Engineer: What catches the eye on this target is a phenylalanine on a strand, its ring exposed beside a pair of arginines on a helix. What are we looking at?

Analyst: The target is ThiamineS protein from Pseudomonadota, and the binder is a nanobody. Both are numbered sequentially along the chains shown here.

Target: MPRLTIAPNLRRHVDCPPLQLDGGTVGEVLRAAWQHSPRLQGYVLDEQGAVRQHVMVFVNGQRIHDRLGLSDAVAPADEVQIFQALTGG
Starting binder: QVQLVESGGGLVQAGGSLRLSCAASGITDSIFNEGWYRQAPGKERELVAGIITIFGYAYYADSVKGRFTISRDNAKNTVYLQMNSLKPEDTAVYYCAADTWDDEDTKYWGQGTQVTVSS

The predicted pose of the binder on its target:
């Protein structure tokens, strides 16, 4: 099962421990994550369902390509990691 | 706790280059996001560039893309900002900043270094 982790600057807003989740795409893994931590969705996705501009999603250290459709593949041994960029001062 | 010290600022002609350094000390293993902001007189502080430390993933403000390059030397706990093709509008105090694992809502800041670009 893919593993999901989020960076500390997101975890201070949302209680989301490291999770093992079902899913073959980023979108599937994230939808499973919303069931465990429903508040996380609003911090990661905008109103159109795309990854927010200041949020970065990585699969095995590689930033995903499809920020709207979330179609990037996730293998059972993969790690999905979510970080926030530095924001305005 | 983390301390950040900037260096490398100065006066330079338009079209010139400068390289800024930000040396980090203290509990530096807690840094996961590091970068540069700038503030011109009478303006709000704005992001210039940042880097996700564990992946080396760099990101930039649109106004500096293609001219500025951020990099990190993990062994020295030092982040660099190479500023090329400088313009008078790049004149500002440049601040190093870091996000850490152990601080809610708190960003660490350096004292700032002045960059002045003359025409």
């Amino acid at each position: 099962m893919p593993r999901l982790t989020i960076a500390p600057n997101l975890r201070r807003h949302v209680d989301c421990p490291p999770l093992q989740l079902d899913g073959g795409t980023v979108g599937e893994v994230l939808r499973a994550a919303w069931q465990h931590s429903p508040r996380l969705q609003g911090y990661v996705l905008d109103e159109q369902g795309a990854v927010r501009q200041h949020v970065m999603v990585f699969v095995n250290g590689q930033r995903i390509h499809d920020r709207l459709g979330l179609s990037d593949a996730v293998a059972p041994a993969d790690e999905v990691q979510i970080f926030q960029a530095l924001t305005g001062g | 706790q983390v301390q950040l010290v900037e260096s490398g600022g100065g006066l330079v002609q338009a079209g010139g280059s400068l390289r800024l350094s930000c040396a980090a000390s203290g509990i530096t293993d807690s840094i996961f996001n590091e970068g540069w902001y700038r503030q011109a007189p009478g303006k709000e502080r704005e992001l210039v560039a940042g880097i996700i430390t564990i992946f080396g993933y760099a990101y930039y403000a649109d106004s500096v893309k293609g001219r500025f390059t951020i990099s990190r030397d993990n062994a020295k706990n030092t982040v660099y900002l190479q500023m090329n093709s400088l313009k008078p509008e790049d004149t500002a105090v440049y601040y190093c900043a870091a996000d850490t694992w152990d601080d809610e809502d708190t960003k660490y800041w350096g004292q700032g270094t002045q960059v002045t670009v003359s025409s």

Analyst: The phenylalanine is the target's F83, and the arginines are R11 and R12. M56 and F58 lie on strands too, and a loop from A85 to G89 borders the site. In the starting model, the binder's F32 (CDR1) and F55 (CDR2) both reach F83, while CDR3 faces the arginines. The structures and the effects of every substitution come from computation on the interface, not from experiment.

Engineer: The first step is D99→E, in CDR3. D99 comes only loosely near the target's N9 and L86. Is predicted binding to the target diminished in this variant?

Analyst: No; it is predicted to be enhanced, so E99 joins the template. E99 hydrogen-bonds to N9 and rests against N9 and L86. Nearby, the binder's E104 gains a salt bridge with R11, while D105 loses its own with R12. Glutamate keeps the charge but is one carbon longer, which probably helps it reach N9.

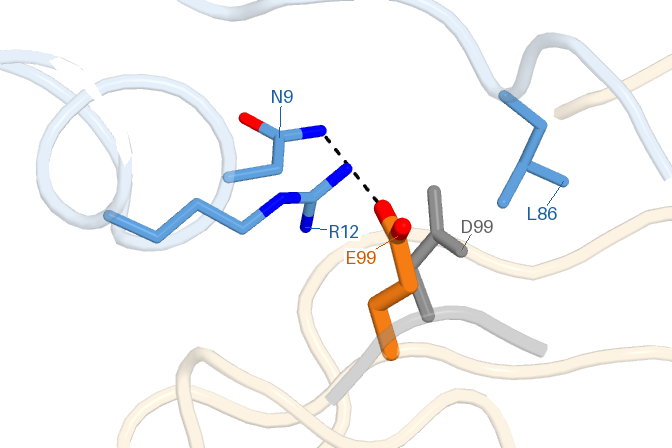
D99→E with the old side chain in gray, the new one in orange and the target's N9, R12 and L86 in blue. Only one of the repeated predictions is pictured each time, with dashes for its possible hydrogen bonds; a bond that most other predictions lack is treated as absent in the text.

Engineer: Next come N33→K in CDR1 and E104→P in CDR3, together. N33's side chain hydrogen-bonds to the backbone of Q84 and touches L86. E104 contacts P8 and R11, forms the salt bridge with R11, and hydrogen-bonds to R12 through its own backbone. Is this pair a gain-of-affinity change?

Analyst: No, it sharply reduces the predicted affinity, and the template stands. The model no longer places the binder reliably, so there are no new contacts to read. The pair brings in a positive charge at 33 and removes a negative one at 104. Either could plausibly hurt, and this step can't separate them.

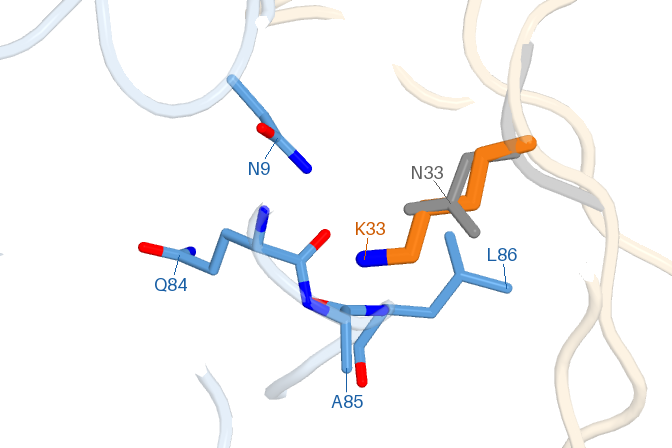
N33→K laid onto the earlier design's pose, with the target's N9, Q84, A85 and L86.

Engineer: Now two CDR2 tyrosines change at once: Y57→E and Y59→F. Y57 lies against M56, F58 and R63 and hydrogen-bonds to R63. Y59 covers M56 and A85 and hydrogen-bonds to the backbone of L86. Compared with the template, is predicted binding improved?

Analyst: No, it is predicted to decline severely, so both tyrosines stay. E57 still touches F58 and R63 but loses M56 and the hydrogen bond. F59 keeps M56 and A85 and adds Q53, but phenylalanine has no hydroxyl to bond with L86. That lost polar contact may matter, though the blame can't be divided here.

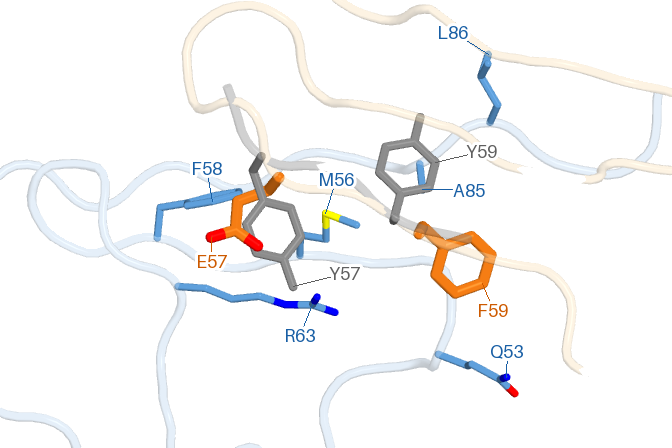
Y57→E and Y59→F, with the target's Q53, M56, F58, R63, A85 and L86.

Engineer: Staying in CDR2, the substitution is F55→G. F55 sits among F58, G61 and F83. Does losing it hurt predicted binding?

Analyst: Yes, it is predicted to hurt, and F55 is retained. G55 only grazes G61. Glycine has no side chain, so the likely cost is the aromatic contact with F58 and F83.

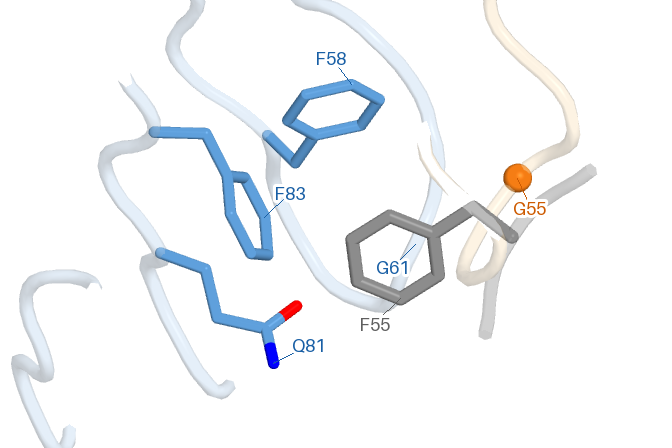
F55→G, with the target's F58, G61, Q81 and F83.

Engineer: Y57 comes up again, this time alone, as Y57→H. It starts from the same contacts with M56, F58 and R63, including the hydrogen bond to R63. What does this do to predicted binding?

Analyst: Nothing notable; binding is predicted to hold steady, and the template keeps Y57. H57 gives up M56 but still touches F58 and R63 and still hydrogen-bonds to R63. Elsewhere, the binder's Y37 gains a hydrogen bond to the backbone of G88. Histidine is also aromatic and polar, which may be enough here.

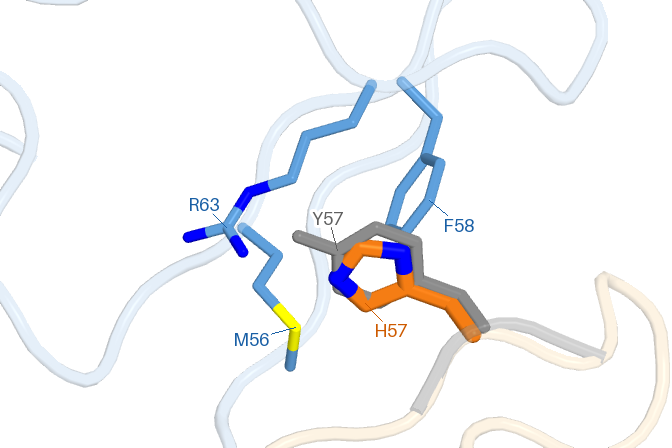
Y57→H, with the target's M56, F58 and R63.

Engineer: In CDR1, the next step is F32→L. F32 spans A7, P8, N9 and F83. Is predicted binding diminished?

Analyst: Yes, it is predicted to be diminished, so F32 remains. L32 holds on to F83 alone, although F55 picks up Q81. Leucine is smaller and lacks a flat ring, so it probably covers less of this surface.

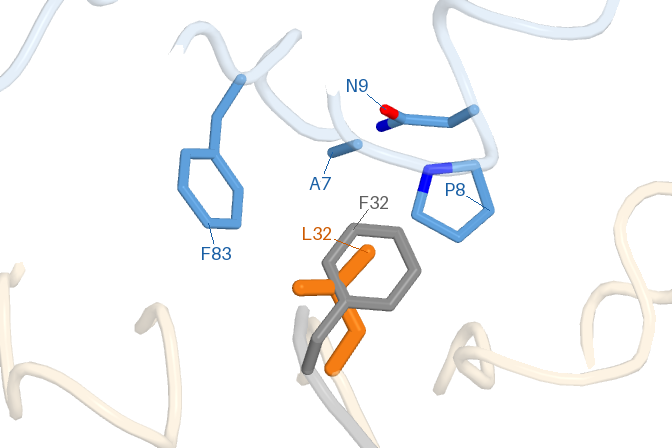
F32→L, with the target's A7, P8, N9 and F83.

Engineer: Back to CDR3 with E104→D. As before, E104 meets P8 and R11, has a salt bridge with R11, and makes a backbone hydrogen bond to R12. Is the shorter acid a gain-of-affinity substitution?

Analyst: No, predicted affinity is about unchanged, and E104 stays. D104 loses the salt bridge and the contacts with P8 and R11, but its backbone still bonds to R12. F55 also gains Q81. The salt bridge with R11 therefore seems dispensable in the model, at least in this setting.

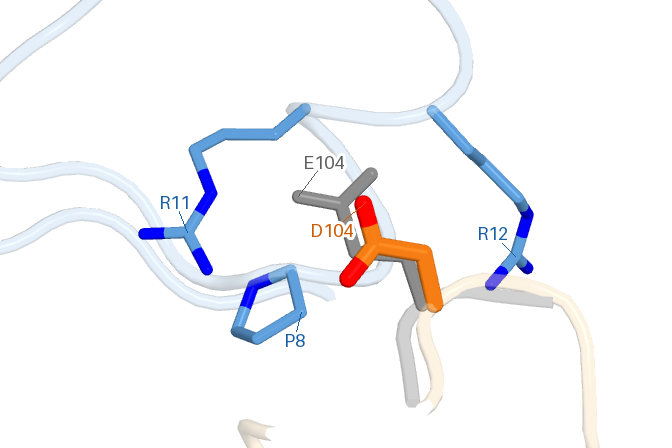
E104→D, with the target's P8, R11 and R12.

Engineer: F55 returns, now as F55→W. The phenylalanine touches F58, G61 and F83. With a larger ring in its place, is predicted binding better than the template's?

Analyst: No, it is predicted to decline, and F55 stays. W55 keeps all three contacts and adds Q81, so the contacts don't explain the loss. Tryptophan's extra bulk may simply suit this spot less well.

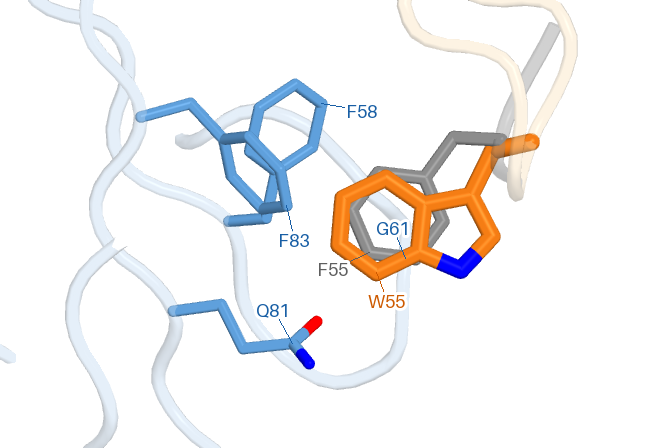
F55→W, with the target's F58, G61, Q81 and F83.

Engineer: Another pair: N33→Q in CDR1 with K107→Q in CDR3. N33 bonds to the backbone of Q84 and touches L86. K107's side chain hydrogen-bonds to the backbone of T87. Does the pair hurt predicted binding?

Analyst: No, predicted binding is essentially unchanged, and neither substitution is adopted. Q33 preserves both of N33's interactions, as might be expected of another neutral amide. Q107 loses the bond to T87 and merely brushes L86, while I52 gains F58. Because the two changed together, a small cost at one could be hidden by the other.

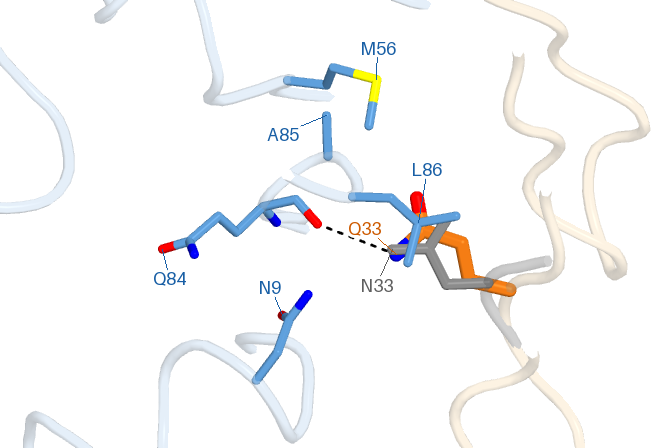
N33→Q, with the target's N9, M56, Q84, A85 and L86.

Engineer: The next pair is I54→V in CDR2 and E99→D in CDR3. I54 is at the fringe of Q81 and F83. E99 hydrogen-bonds to N9 and lies against N9 and L86. What do these do to predicted binding?

Analyst: They are predicted to weaken it, so I54 and E99 both stay. V54 has only a marginal contact with F83. D99 keeps the hydrogen bond to N9 but loses the closer packing. The shorter acid is a likely contributor, in line with the first step, but valine's share is unknown.

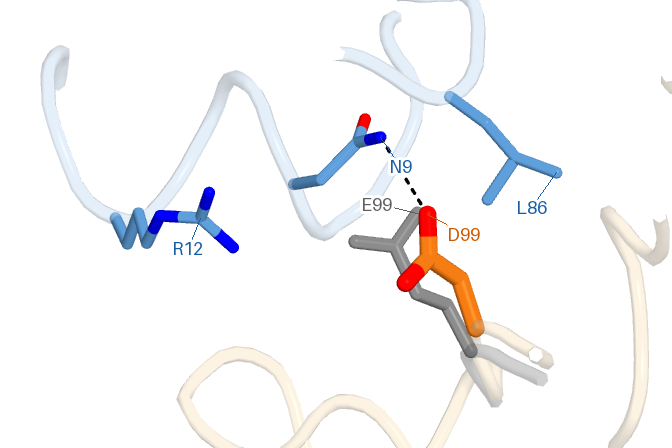
E99→D, with the target's N9, R12 and L86.

Engineer: Now G35→I, in CDR1. G35 has just a faint contact with L86. Is predicted binding diminished when a bulky side chain goes in?

Analyst: Yes, it is predicted to be severely diminished, and G35 is kept. The model finds no dependable placement, so any new contacts are unknown. Isoleucine is far larger than glycine, and there may be no room for it.

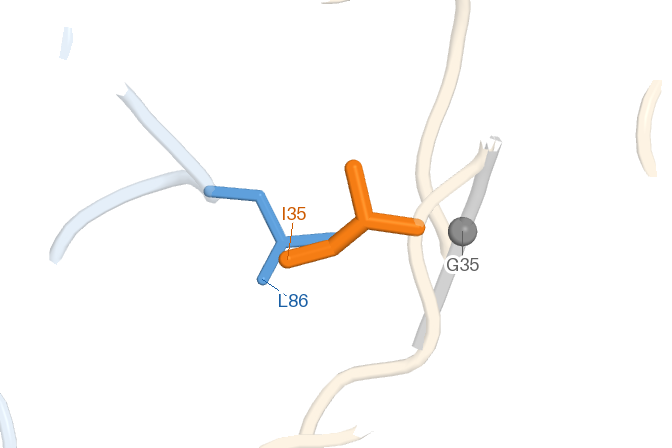
G35→I laid onto the earlier design's pose, with the target's L86.

Engineer: Position 33 is tested by itself as N33→R. The asparagine's bond to the backbone of Q84 and its contact with L86 are at stake. Is this a gain-of-affinity substitution?

Analyst: No, it greatly reduces the predicted affinity, and N33 stays. Again the binder has no trustworthy position on the target. Arginine is both long and positively charged, and either trait could be at fault. Glutamine's tolerance at 33 suggests that a modest increase in length is not itself the problem.

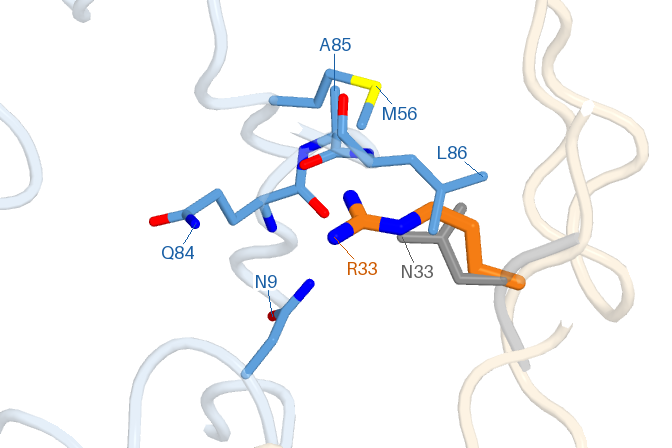
N33→R laid onto the earlier design's pose, with the target's N9, M56, Q84, A85 and L86.

Engineer: Y59 now changes alone, as Y59→A. It covers M56 and A85 and hydrogen-bonds to the backbone of L86. Compared with the template, is predicted binding improved?

Analyst: No, it is predicted to fall steeply, and Y59 remains. The model loses its reliable pose. Alanine offers neither a ring nor a hydroxyl, so it probably can't replace either kind of contact.

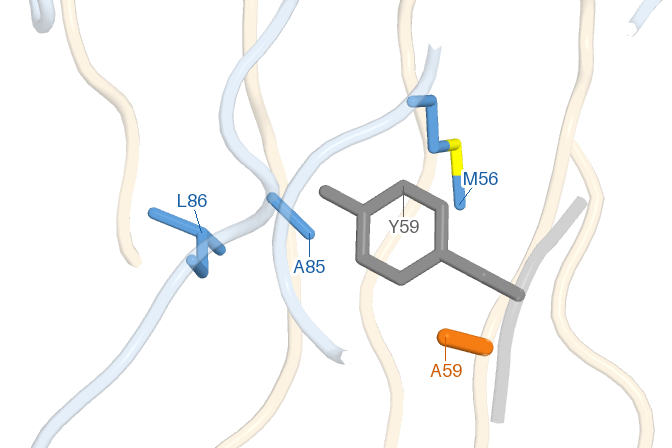
Y59→A, with the target's M56, A85 and L86.

Engineer: The next step pairs F32→Y in CDR1 with T100→V in CDR3. F32 touches A7, P8, N9 and F83, while T100 is barely within reach of P8. Does the pair hurt predicted binding?

Analyst: No, it is predicted to help, and both Y32 and V100 enter the template. Y32 stays against A7, P8 and F83 and hydrogen-bonds to N9, through both its side chain and its backbone. V100 still hardly meets P8. F55 gains Q81, W101 gains I6 and D105 gains P8, while E104 loses P8 and its salt bridge with R11. Tyrosine's added hydroxyl is a plausible source of the gain, but valine may share the credit.

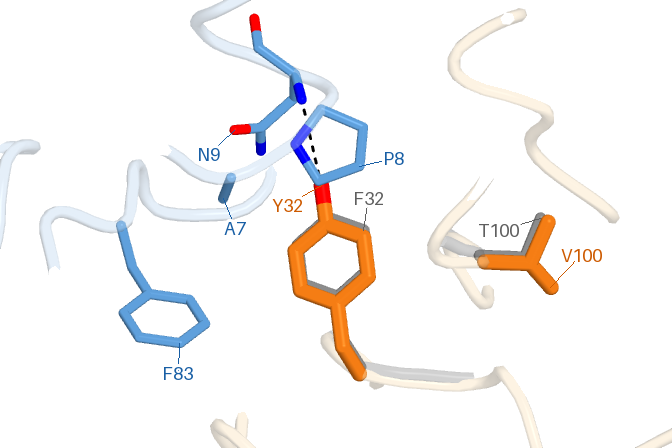
F32→Y and T100→V, with the target's A7, P8, N9 and F83.

Engineer: On this new template, Y59→L is next. Y59 still holds M56, A85 and the backbone of L86. What does leucine do to predicted binding?

Analyst: It is predicted to weaken it drastically, so Y59 stays. L59 reaches only A85. In CDR3, E99 loses its packing against N9, D105 its contact with R12, and K107 its bond to the backbone of T87. Leucine is greasy but has no hydroxyl or ring, so hydrophobicity alone seems insufficient.

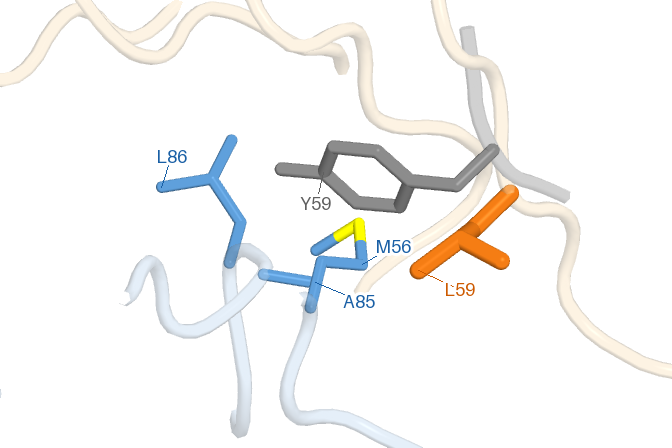
Y59→L, with the target's M56, A85 and L86.

Engineer: Then Y32→W. Y32 touches A7, P8 and F83 and has its hydrogen bonds to N9. Is predicted binding diminished?

Analyst: Yes, it is predicted to be diminished, and Y32 is kept. W32 lies against A7, P8, N9 and F83 but makes no hydrogen bond to N9, and E99 loses its packing there. Tryptophan keeps the aromatic surface, so the missing polar contacts are a reasonable suspect.

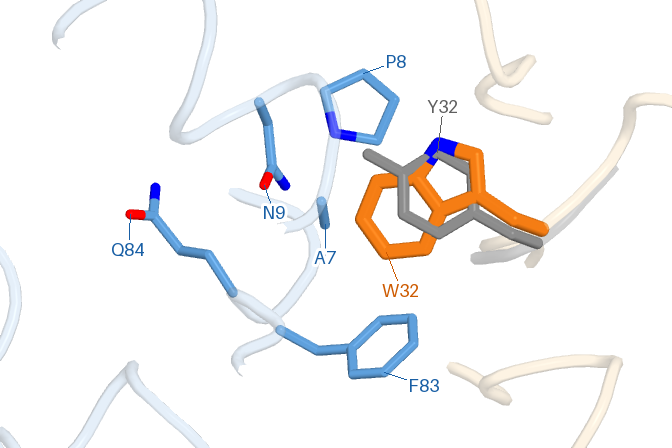
Y32→W, with the target's A7, P8, N9, F83 and Q84.

Engineer: One more in CDR3: D102→Y. D102 is only marginally close to P8 and R11. Is this a gain-of-affinity substitution?

Analyst: Yes, predicted affinity improves, and Y102 is carried forward. Y102 itself has no lasting contact with the target. Around it, I54 gains F83 and E104 regains P8 and R11, while W101 loses I6 and A7 and D105 loses P8. With gains and losses mixed, the contacts don't explain the improvement.

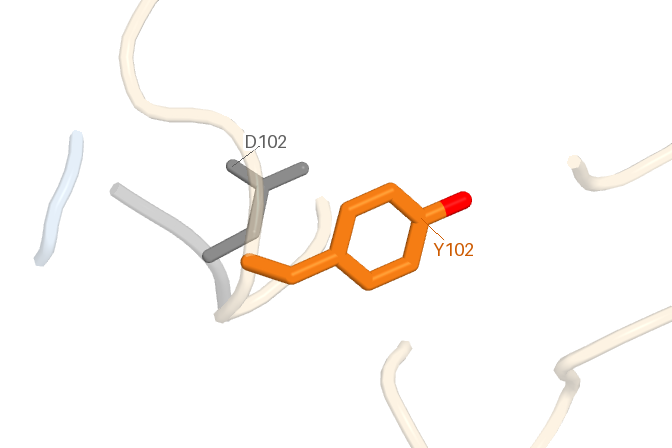
D102→Y, with no target residue close enough to be drawn.

Engineer: Which design is the overall best, then?

Analyst: The last template, which carries D99→E, F32→Y, T100→V and D102→Y. It is predicted to bind far better than the starting design, with a confidently modelled interface.

Final binder: QVQLVESGGGLVQAGGSLRLSCAASGITDSIYNEGWYRQAPGKERELVAGIITIFGYAYYADSVKGRFTISRDNAKNTVYLQMNSLKPEDTAVYYCAAEVWYDEDTKYWGQGTQVTVSS

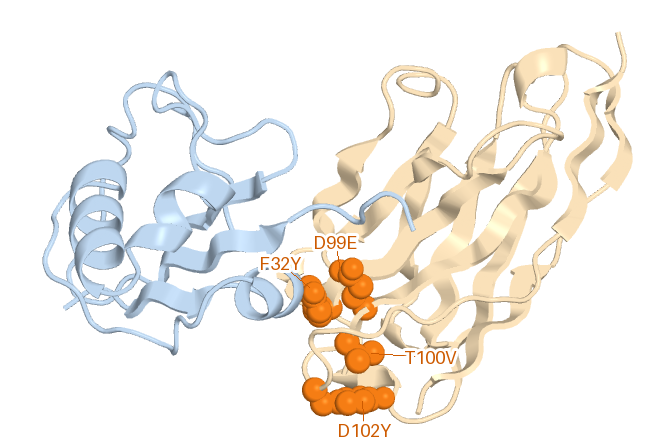
The whole final complex, with the target in pale blue, the binder in pale orange and the side chains that differ from the start as orange spheres.

Engineer: So what does this target want from a binder?

Analyst: The predictions favor an aromatic, partly polar surface. At 59, keep tyrosine: it covers M56 and A85 and bonds to the backbone of L86. Alanine and leucine each fail badly there, and phenylalanine was tried only alongside Y57→E. At 32, tyrosine suits A7, P8, N9 and F83 better than tryptophan does, though its gain over phenylalanine came with T100→V. At 55, phenylalanine fits F58 and F83 better than glycine or tryptophan.

Engineer: And the less greasy positions?

Analyst: At 33, a neutral amide that bonds to the backbone of Q84 is favored. Avoid arginine, and be wary of lysine, which failed in a pair. Keep 35 as glycine. At 99, glutamate is favored over aspartate for reaching N9, although the reverse change was tested only with I54→V. Positions 57 and 104 are more forgiving: histidine and aspartate, respectively, hold steady. Tyrosine at 102 is favored too, for reasons the contacts leave open. All of this remains a computed preference until binding is measured.